# Mutations in a minibinder directed at 5-hydroxyisourate hydrolase

The target, 5-hydroxyisourate hydrolase from an unclassified *Pseudoalteromonas*: MSKSPITTHILDTSTGKPAANVAVKLFKLTNNEWVQLTQGKTDSDGRITDWLNTEVEFATYKLVFDLDSYYQNQPTPAFYPEAQITFRLQDTKHHHIPLLLSPFGYSTYRGS

The starting design, a 90-residue minibinder: GEEEYARAAVRSAKRAIEHMRKYADPDSTLQFNFATPNGDQAEVTIALREGLTLAEELEELFREIARRLGLSPEFARAFRRALREALRRS

Predicted complex (target, then binder):
Amino acid sequence: MSKSPITTHILDTSTGKPAANVAVKLFKLTNNEWVQLTQGKTDSDGRITDWLNTEVEFATYKLVFDLDSYYQNQPTPAFYPEAQITFRLQDTKHHHIPLLLSPFGYSTYRGS
Amino acid sequence: GEEEYARAAVRSAKRAIEHMRKYADPDSTLQFNFATPNGDQAEVTIALREGLTLAEELEELFREIARRLGLSPEFARAFRRALREALRRS
């Protein structure tokens, strides 16, 4: 099973469970403008793995996560209506960029 | 209140660091975007250093947050209590 060259996974760190059905967009910085390459929603395991079938370039990219719809069904309203992760693609290896999410913050790291 | 916020923030950070320790590439950094209840925001980056315990990593994270945001003494104490609670069973 082939994976897209850029993938993401959302873990809700307040519950310890994946965050499903979160809308995510992927952008590439081209000529000082953000150009949307693709979009998707996280699956039941909180993942998007198959949303981009083209080769990627060494460039700056951005993931944008819509948090409002996720948190509308939670008892604590979220401070962030969206999360953005900007990263540089600097090698040809797979880039796994997860979101570790809570109502008061989010974090990320680079995986493979 | 501040006590509930601190407890939730420490719990979430602990899970994030545990997850990163298990899955992150070598030499990765962890980037946190963090907001206080009054809306002050900070972006904090920490490197997971070889040999640090989970407790030390959490303390480093919240020390850096406190430095960036200038937390009140009361709020800082809430974080210390939350850290002790989160680490008592580990």
């Amino acid at each position: 099973m082939s994976k897209s060259p850029i993938t993401t996974h959302i873990l809700d760190t307040s519950t310890g469970k994946p965050a499903a059905n979160v809308a995510v967009k992927l952008f590439k910085l081209t000529n000082n403008e953000w150009v949307q390459l693709t979009q998707g929603k996280t699956d039941s395991d909180g993942r998007i793995t198959d949303w981009l079938n083209t080769e990627v370039e060494f460039a700056t990219y951005k993931l944008v996560f819509d948090l409002d719809s996720y948190y509308q069904n939670q008892p604590t309203p979220a401070f962030y209506p969206e999360a953005q992760i900007t990263f540089r693609l600097q090698d040809t290896k797979h880039h796994h960029i997860p979101l570790l999410l809570s109502p008061f913050g989010y974090s990320t790291y680079r995986g493979s | 209140g501040e006590e509930e916020y601190a407890r939730a923030a420490v719990r979430s950070a602990k899970r994030a660091i545990e997850h990163m320790r298990k899955y992150a590439d070598p030499d990765s950094t962890l980037q946190f975007n963090f907001a206080t209840p009054n809306g002050d925001q900070a972006e904090v980056t920490i490197a997971l250093r070889e040999g640090l315990t989970l407790a030390e990593e959490l303390e480093e994270l919240f020390r850096e947050i406190a430095r960036r945001l200038g937390l009140s003494p009361e709020f800082a104490r809430a974080f210390r209590r939350a850290l002790r609670e989160a680490l008592r069973r580990s």

The site centred on the target's C-terminal strand and its flanking loops. The binder's first strand paired with this segment through backbone hydrogen bonds to target Phe104, Tyr106 and Thr108. Its first helix lay across target Phe104, Thr13, Leu100 and Tyr109, and the following loop met the target's tail, Arg110 to Ser112. Target Phe79 and Tyr80 bordered the binder's strands.

All structures and binding effects described here were predicted computationally, and none is an experimental finding. Each step mutated the working design, the best obtained up to that point, and was compared with it.

## Step 1: Ser28Tyr

Ser28Tyr, in the binder's loop, was predicted to be harmful and was discarded. Serine had hydrogen-bonded to the backbone of target Arg110, whereas tyrosine found no stable partner. Binder Leu30 also lost contact with target Tyr109, suggesting that the bulky ring disturbed its surroundings.

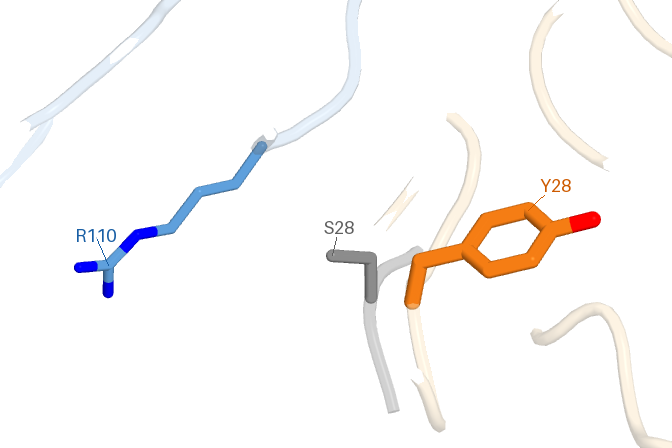
Ser28Tyr near target Arg110, with the old side chain in gray, the new one in orange and the target in blue. Here and below, any dashes link polar atoms that lie close in one sampled model; the text goes by what most predictions agree on, which may be fewer bonds.

## Step 2: Tyr23Asn and Asn33His

Together, Tyr23Asn and Asn33His were expected to enhance affinity, and both entered the working design. On the helix, the smaller Asn23 still rested against target Tyr109. On the strand, His33 kept the backbone pairing and packing with target Tyr106 and added a hydrogen bond to it. That bond may have contributed, but neither mutation was examined alone.

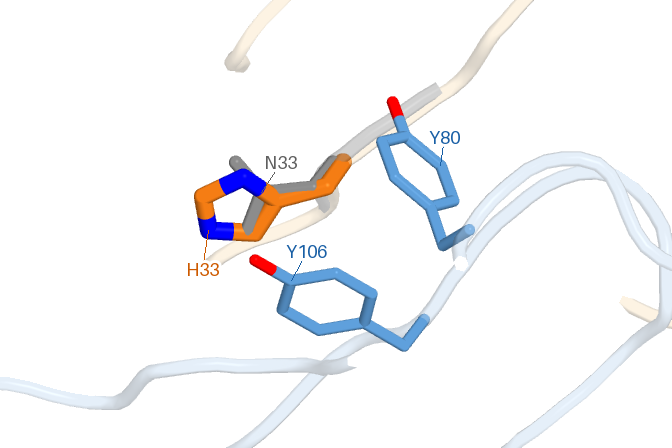
Asn33His with target Tyr80 and Tyr106.

## Step 3: Ala9Ser

The helix mutation Ala9Ser was predicted to be neutral and was not retained. Alanine had made no lasting contact, and serine only grazed target Phe104, apparently leaving the new hydroxyl little to do.

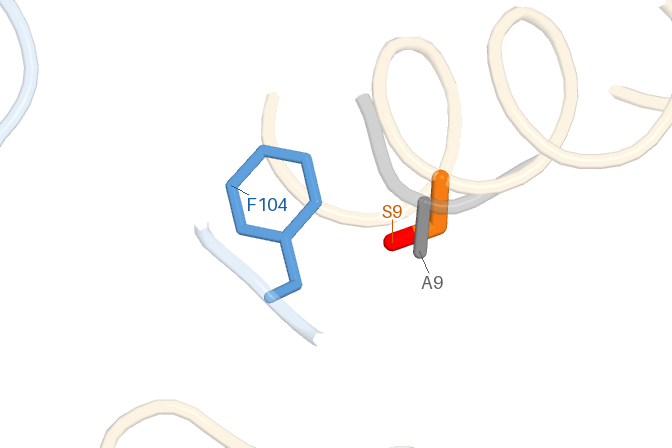
Ala9Ser beside target Phe104.

## Step 4: Thr29Ser

Thr29Ser, in the first strand, was predicted to be harmless, and the working design stood. Either residue merely brushed target Thr108 and Tyr109, so the threonine methyl group seemed dispensable.

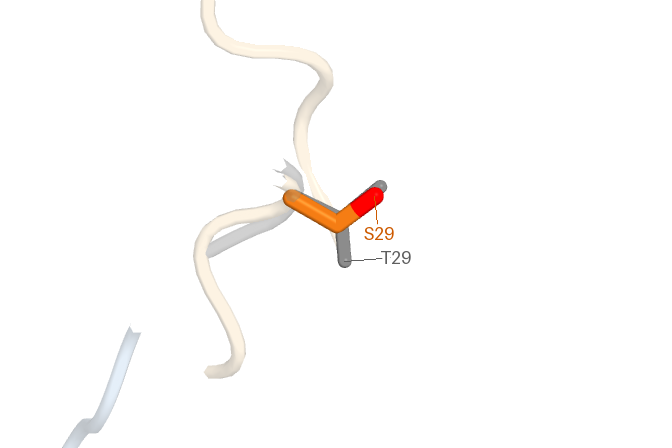
Thr29Ser, with no target residue near enough to be drawn.

## Step 5: Ser12Arg, Met20Arg and Phe32Leu

The combination of Ser12Arg, Met20Arg and Phe32Leu was predicted to be severely damaging and was rejected. On the helix, Ser12 had touched target Thr13, and Met20 had reached target Leu100, Ser107 and Tyr109. Strand residue Phe32 had also lain against Ser107. The mutant could not be placed reliably on the target, so its contacts were unknown. Long, charged arginines may have fitted poorly beneath the helix.

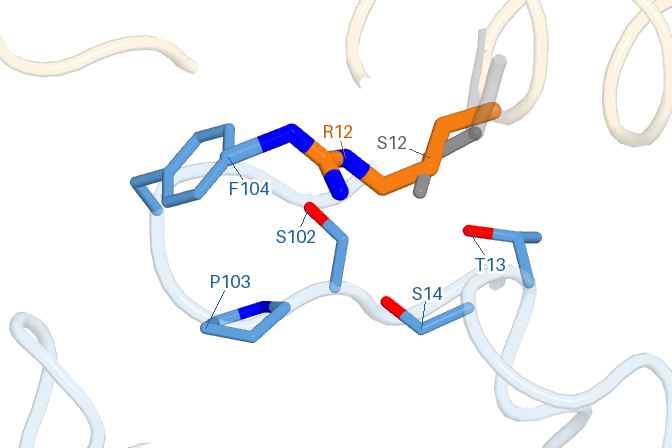
Ser12Arg with target Thr13, Ser14, Ser102, Pro103 and Phe104.

## Step 6: Met20Ile, Phe32Met and Gly39Pro

A variant carrying Met20Ile, Phe32Met and Gly39Pro was inferior by the score and was dropped. Ile20 no longer reached target Ser107, Met32 touched both that serine and target Phe104, and Pro39, in the second strand, gave up a marginal contact with target Phe79. The early part of the helix gained contacts, but binder Ala16 and His19 both left target Leu100, which suggested a less favorable seating of the helix.

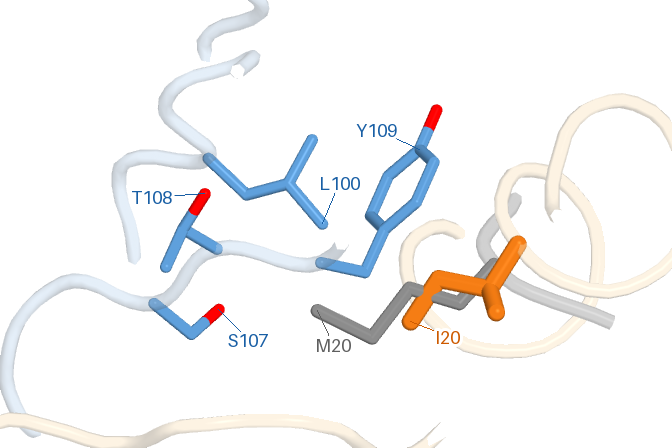
Met20Ile with target Leu100, Ser107, Thr108 and Tyr109.

## Step 7: Ser12Gly, Ala24Leu and Asp25Phe

Ser12Gly, Ala24Leu and Asp25Phe were jointly expected to reduce affinity and were not kept. Gly12 nearly lost touch with target Thr13. In the loop, Leu24 stayed on target Tyr109 and gained a backbone hydrogen bond to target Ser112. Phe25 preserved the backbone bond to target Arg110 and reached target Lys93, but forfeited the aspartate's salt bridge to Arg110 and its bonds to Ser112. Binder Ser28 and Gln41 also lost hydrogen bonds, so no single cause could be assigned.

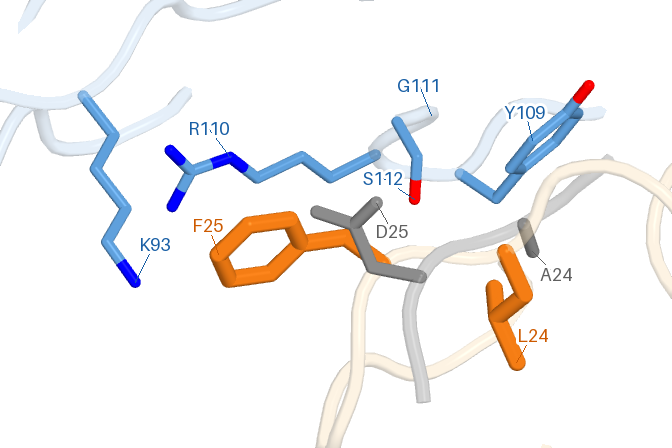
Asp25Phe and Ala24Leu with target Lys93 and Tyr109 through Ser112.

## Step 8: Ser12His, Ala24Trp and Gly39Trp

Introducing Ser12His, Ala24Trp and Gly39Trp was predicted to be strongly deleterious, and the variant was set aside. His12 made extensive contacts, including hydrogen bonds to target Thr13 and Ser107, and Trp39 met target Phe79. However, Trp24 left target Tyr109, and binder Asp25 lost its backbone bond to target Arg110 and a bond to Ser112. The larger residues may have gained their contacts at the cost of displacing the loop.

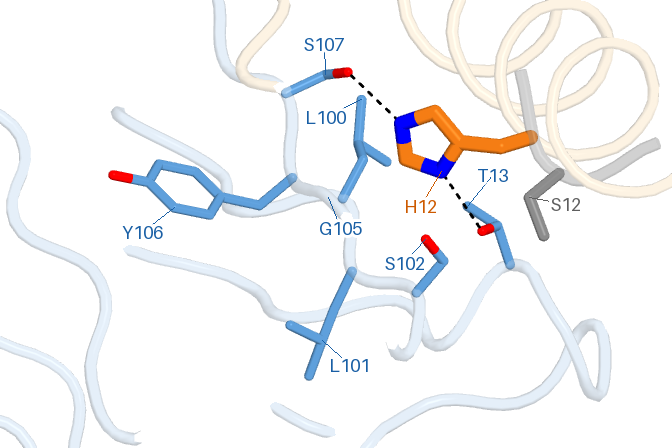
Ser12His among target Thr13, Leu100 through Ser102, and Gly105 through Ser107.

## Step 9: Asp25Leu

Asp25Leu was predicted to be tolerated, without advantage, so aspartate remained. Leucine gave up the salt bridge to target Arg110 and the hydrogen bonds to target Ser112, yet still lay along the tail and kept the backbone bond to Arg110. The charge at this loop position therefore appeared unnecessary.

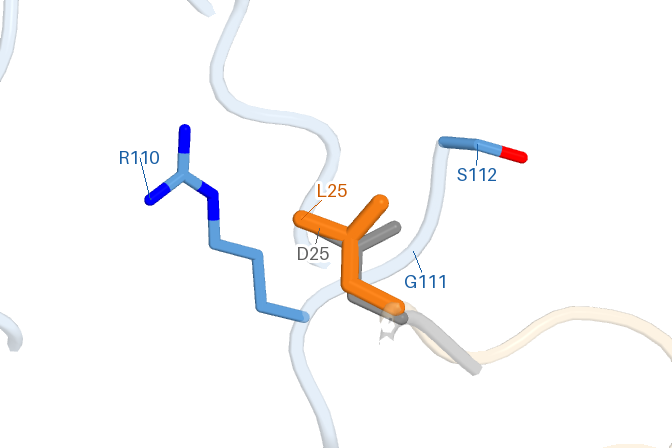
Asp25Leu with target Arg110, Gly111 and Ser112.

## Step 10: Met20Ala

Met20Ala was predicted to be beneficial and was carried forward. Methionine had extended from the helix to target Leu100, Ser107 and Tyr109, whereas alanine touched only Tyr109. The contacts alone did not explain the gain. A small residue with high helix propensity may have let the helix settle without having to order a long, flexible side chain.

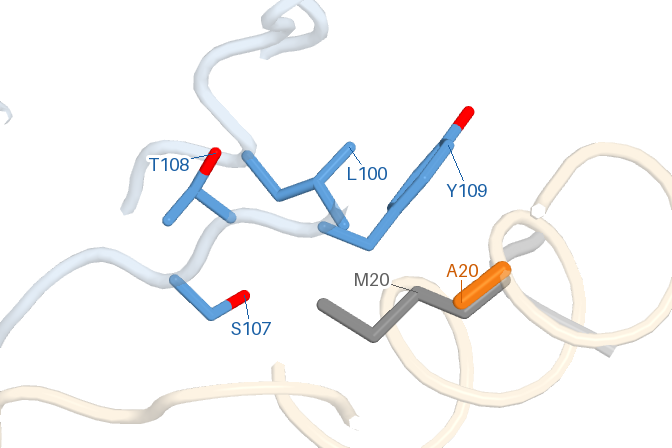
Met20Ala facing target Leu100, Ser107, Thr108 and Tyr109.

## Step 11: Tyr5Val, Arg15Asn and Ala24Tyr

With Tyr5Val, Arg15Asn and Ala24Tyr, the design was far inferior by the score and was rejected. No dependable model of the complex emerged. Previously, Tyr5 had leaned on target Phe104, Arg15 had hydrogen-bonded to the backbone of target Thr13 and Ser14, and Ala24 had touched target Tyr109. Shortening the helix residues could have removed anchors, and tyrosine could have crowded the loop.

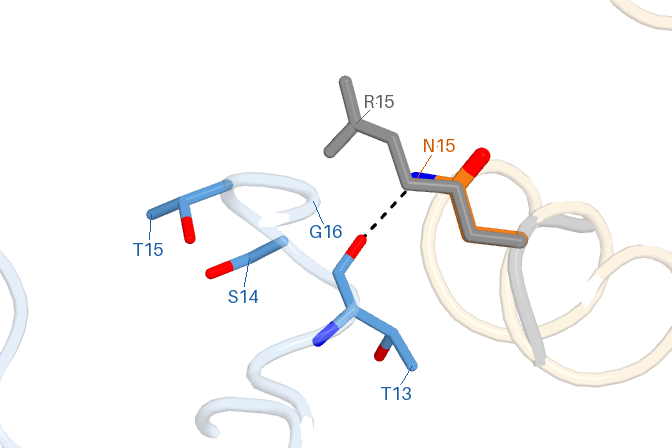
Arg15Asn beside target Thr13, Ser14, Thr15 and Gly16.

## Step 12: Leu30Gln, Gln31Val and Gln41Thr

The strand mutations Leu30Gln, Gln31Val and Gln41Thr were predicted to be advantageous and joined the working design. Gln30 exchanged leucine's packing along target Ser107, Thr108 and Tyr109 for a hydrogen bond to Ser107, plausibly a better match for that polar residue. Val31 maintained the backbone pairing with target Thr108, while Thr41 kept target Phe79 but released Tyr80. Valine and threonine are β-branched and generally suit strands, which may also have helped.

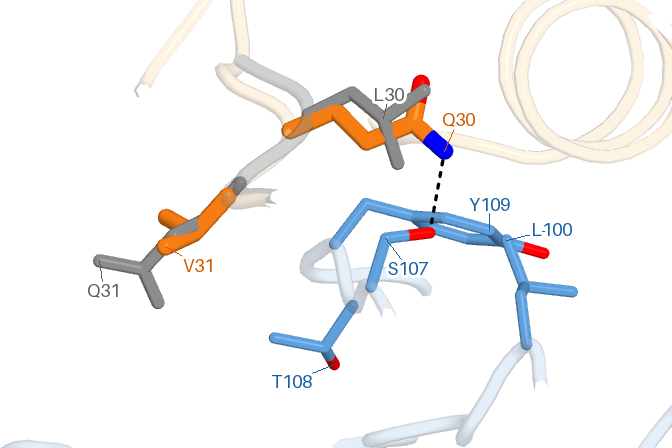
Leu30Gln and Gln31Val with target Leu100, Ser107, Thr108 and Tyr109.

## Step 13: Tyr5Trp and Phe34Ile

Pairing Tyr5Trp with Phe34Ile was predicted to be neutral, and neither was adopted. Tryptophan covered target Phe104 as tyrosine had, consistent with one aromatic ring substituting for another. Strand position 34 remained at the fringe of target Tyr80 and Phe104.

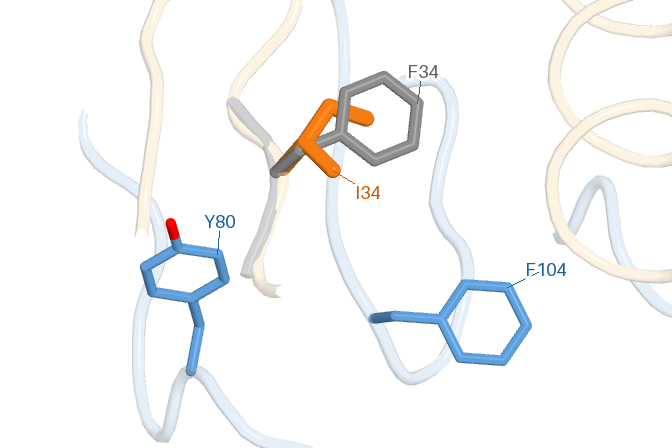
Phe34Ile near target Tyr80 and Phe104.

## Step 14: Tyr5Trp, Phe32Ser and Phe34Ile

Tyr5Trp, Phe32Ser and Phe34Ile together were predicted to be harmful and were discarded. Only Phe32Ser distinguished this variant from the preceding one, which implicated it. Phenylalanine had pressed against target Ser107, but serine scarcely reached it, and binder Gln30 lost its hydrogen bond there. The ring may have held the neighboring glutamine in position.

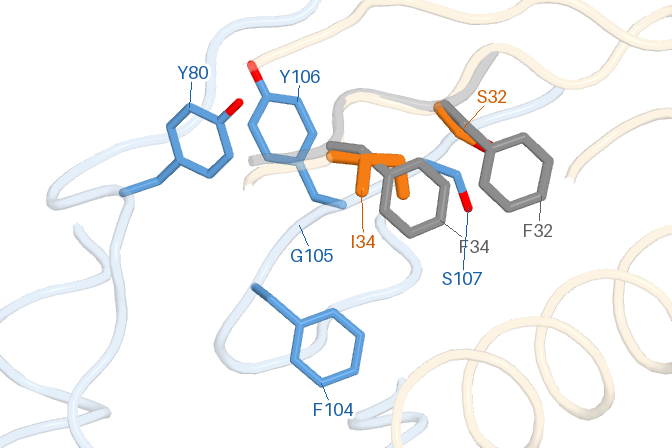
Phe34Ile and Phe32Ser with target Tyr80 and Phe104 through Ser107.

## Step 15: Ala9Leu, Ser28Leu and Ala35Gly

Ala9Leu, Ser28Leu and Ala35Gly were expected to reduce affinity sharply, and the working design was unchanged. Leu9 and Leu28 made firmer contact with target Phe104 and Arg110, respectively. Gly35 kept its backbone bond to Phe104 but lacked the methyl group that had met target Phe79 and Tyr80. Binder Asp25 also lost its hold on Arg110, including the backbone bond. Loosening at either end of the first strand could have accounted for the result.

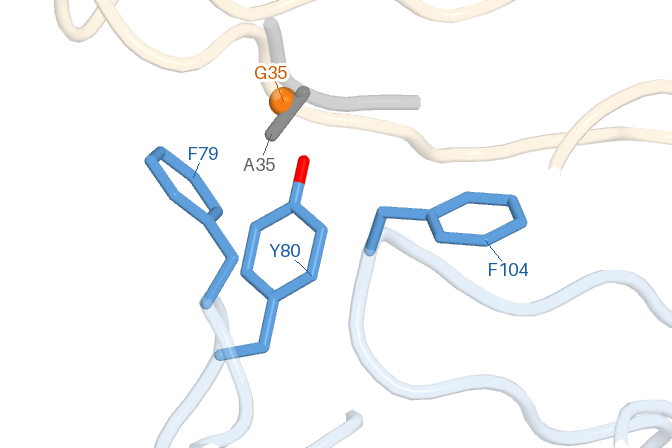
Ala35Gly with target Phe79, Tyr80 and Phe104.

## Step 16: Ser28Ala and Gln30Leu

Combining Ser28Ala with the reversion Gln30Leu was predicted to be deleterious, and the pair was not kept. Binder position 28 only skimmed target Arg110, before and after. Leu30 recovered its packing along target Ser107 to Tyr109, but this apparently did not compensate for losing glutamine's hydrogen bond to Ser107.

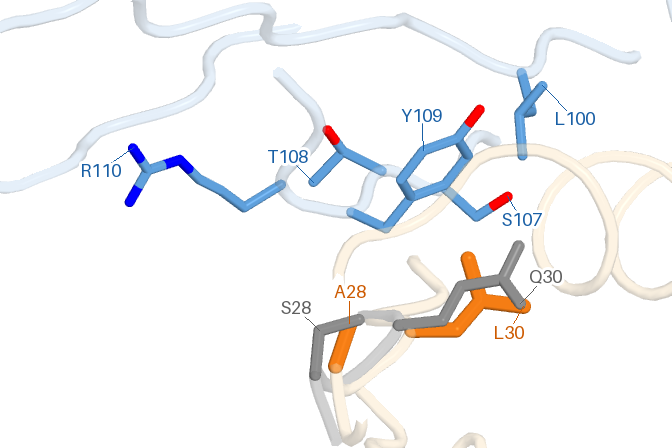
Gln30Leu and Ser28Ala with target Leu100 and Ser107 through Arg110.

## Step 17: Ser28Ala

Alone, Ser28Ala was predicted to be harmless, though it was not adopted. In this working design serine no longer hydrogen-bonded to target Arg110, and alanine was similarly peripheral. The loss in the previous step could thus be attributed to Gln30Leu.

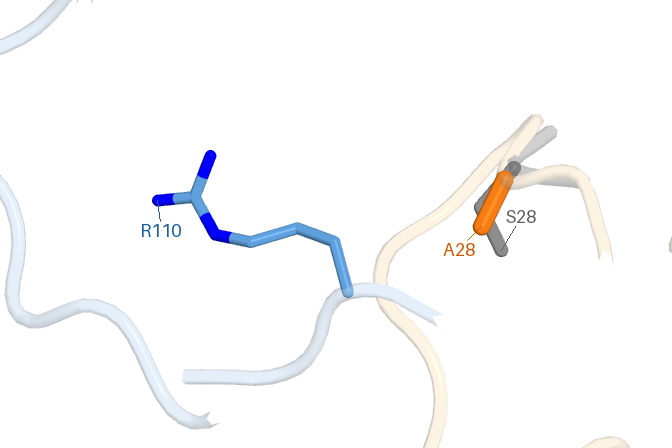
Ser28Ala beside target Arg110.

## Step 18: Tyr5Trp and Phe32Ser

Tyr5Trp with Phe32Ser was predicted to be highly damaging and was rejected. Trp5 stayed on target Phe104, but Ser32 again made only glancing contact with target Tyr106 and Ser107, and the bond from binder Gln30 to Ser107 disappeared. This supported a role for the phenylalanine ring, although the contacts did not explain why the penalty was larger without Phe34Ile.

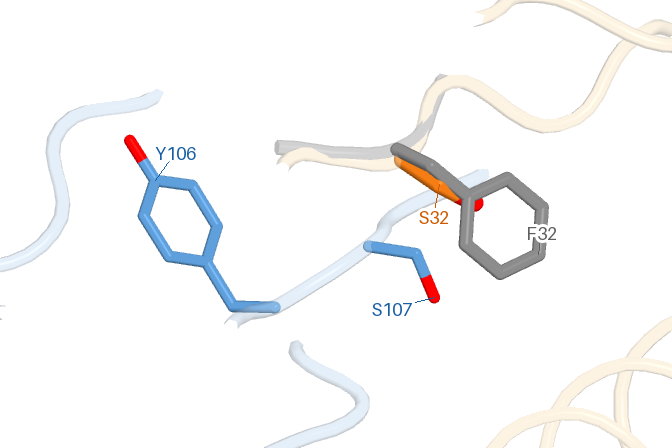
Phe32Ser with target Tyr106 and Ser107.

## The final design

The best design carried Met20Ala, Tyr23Asn, Leu30Gln, Gln31Val, Asn33His and Gln41Thr. It was far superior to the start by the score, and its interface was predicted with confidence.

Its sequence was: GEEEYARAAVRSAKRAIEHARKNADPDSTQVFHFATPNGDTAEVTIALREGLTLAEELEELFREIARRLGLSPEFARAFRRALREALRRS

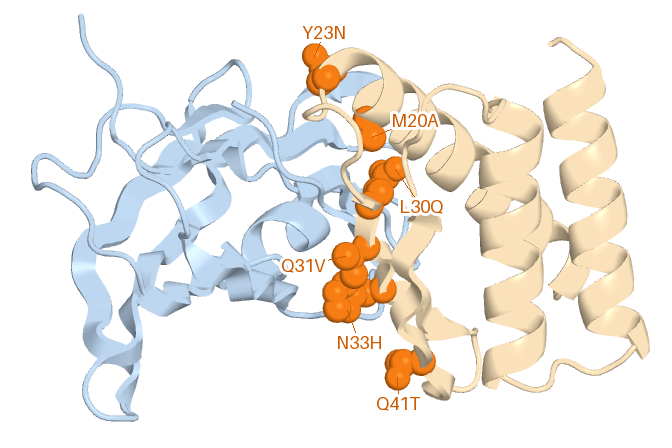
The final complex, with the target in pale blue, the binder in pale orange and side chains that differ from the start as orange spheres.

## What the predictions favored

The predictions favored a binder strand paired through positions 31, 33 and 35 with the backbone of target Thr108, Tyr106 and Phe104. The clearest preferences lay around target Ser107: a hydrogen-bonding glutamine over leucine at binder position 30, phenylalanine over serine at 32, and alanine over methionine at 20. Binder Asn23, Val31, His33 and Thr41 were favored only within groups, and the extra hydrogen bond of His33 did not persist in the final model.

On the helix, either tyrosine or tryptophan at position 5 appeared suited to target Phe104. The best design retained Ser12 and Arg15 against target Thr13, along with Ala16 and His19, which were never varied, over target Leu100. In the loop, position 25 accepted aspartate or leucine with its backbone bond to target Arg110 intact, whereas both variants seen to lose that bond fared much worse.

The predictions argued against tyrosine at binder position 28 and serine at 32. More tentatively, because the mutations came in groups, they disfavored bulky residues at 12 and 24, arginine at 20, shortening Arg15 and removing the methyl group of Ala35. Added contacts did not rescue variants in which the helix or loop lost part of its existing hold.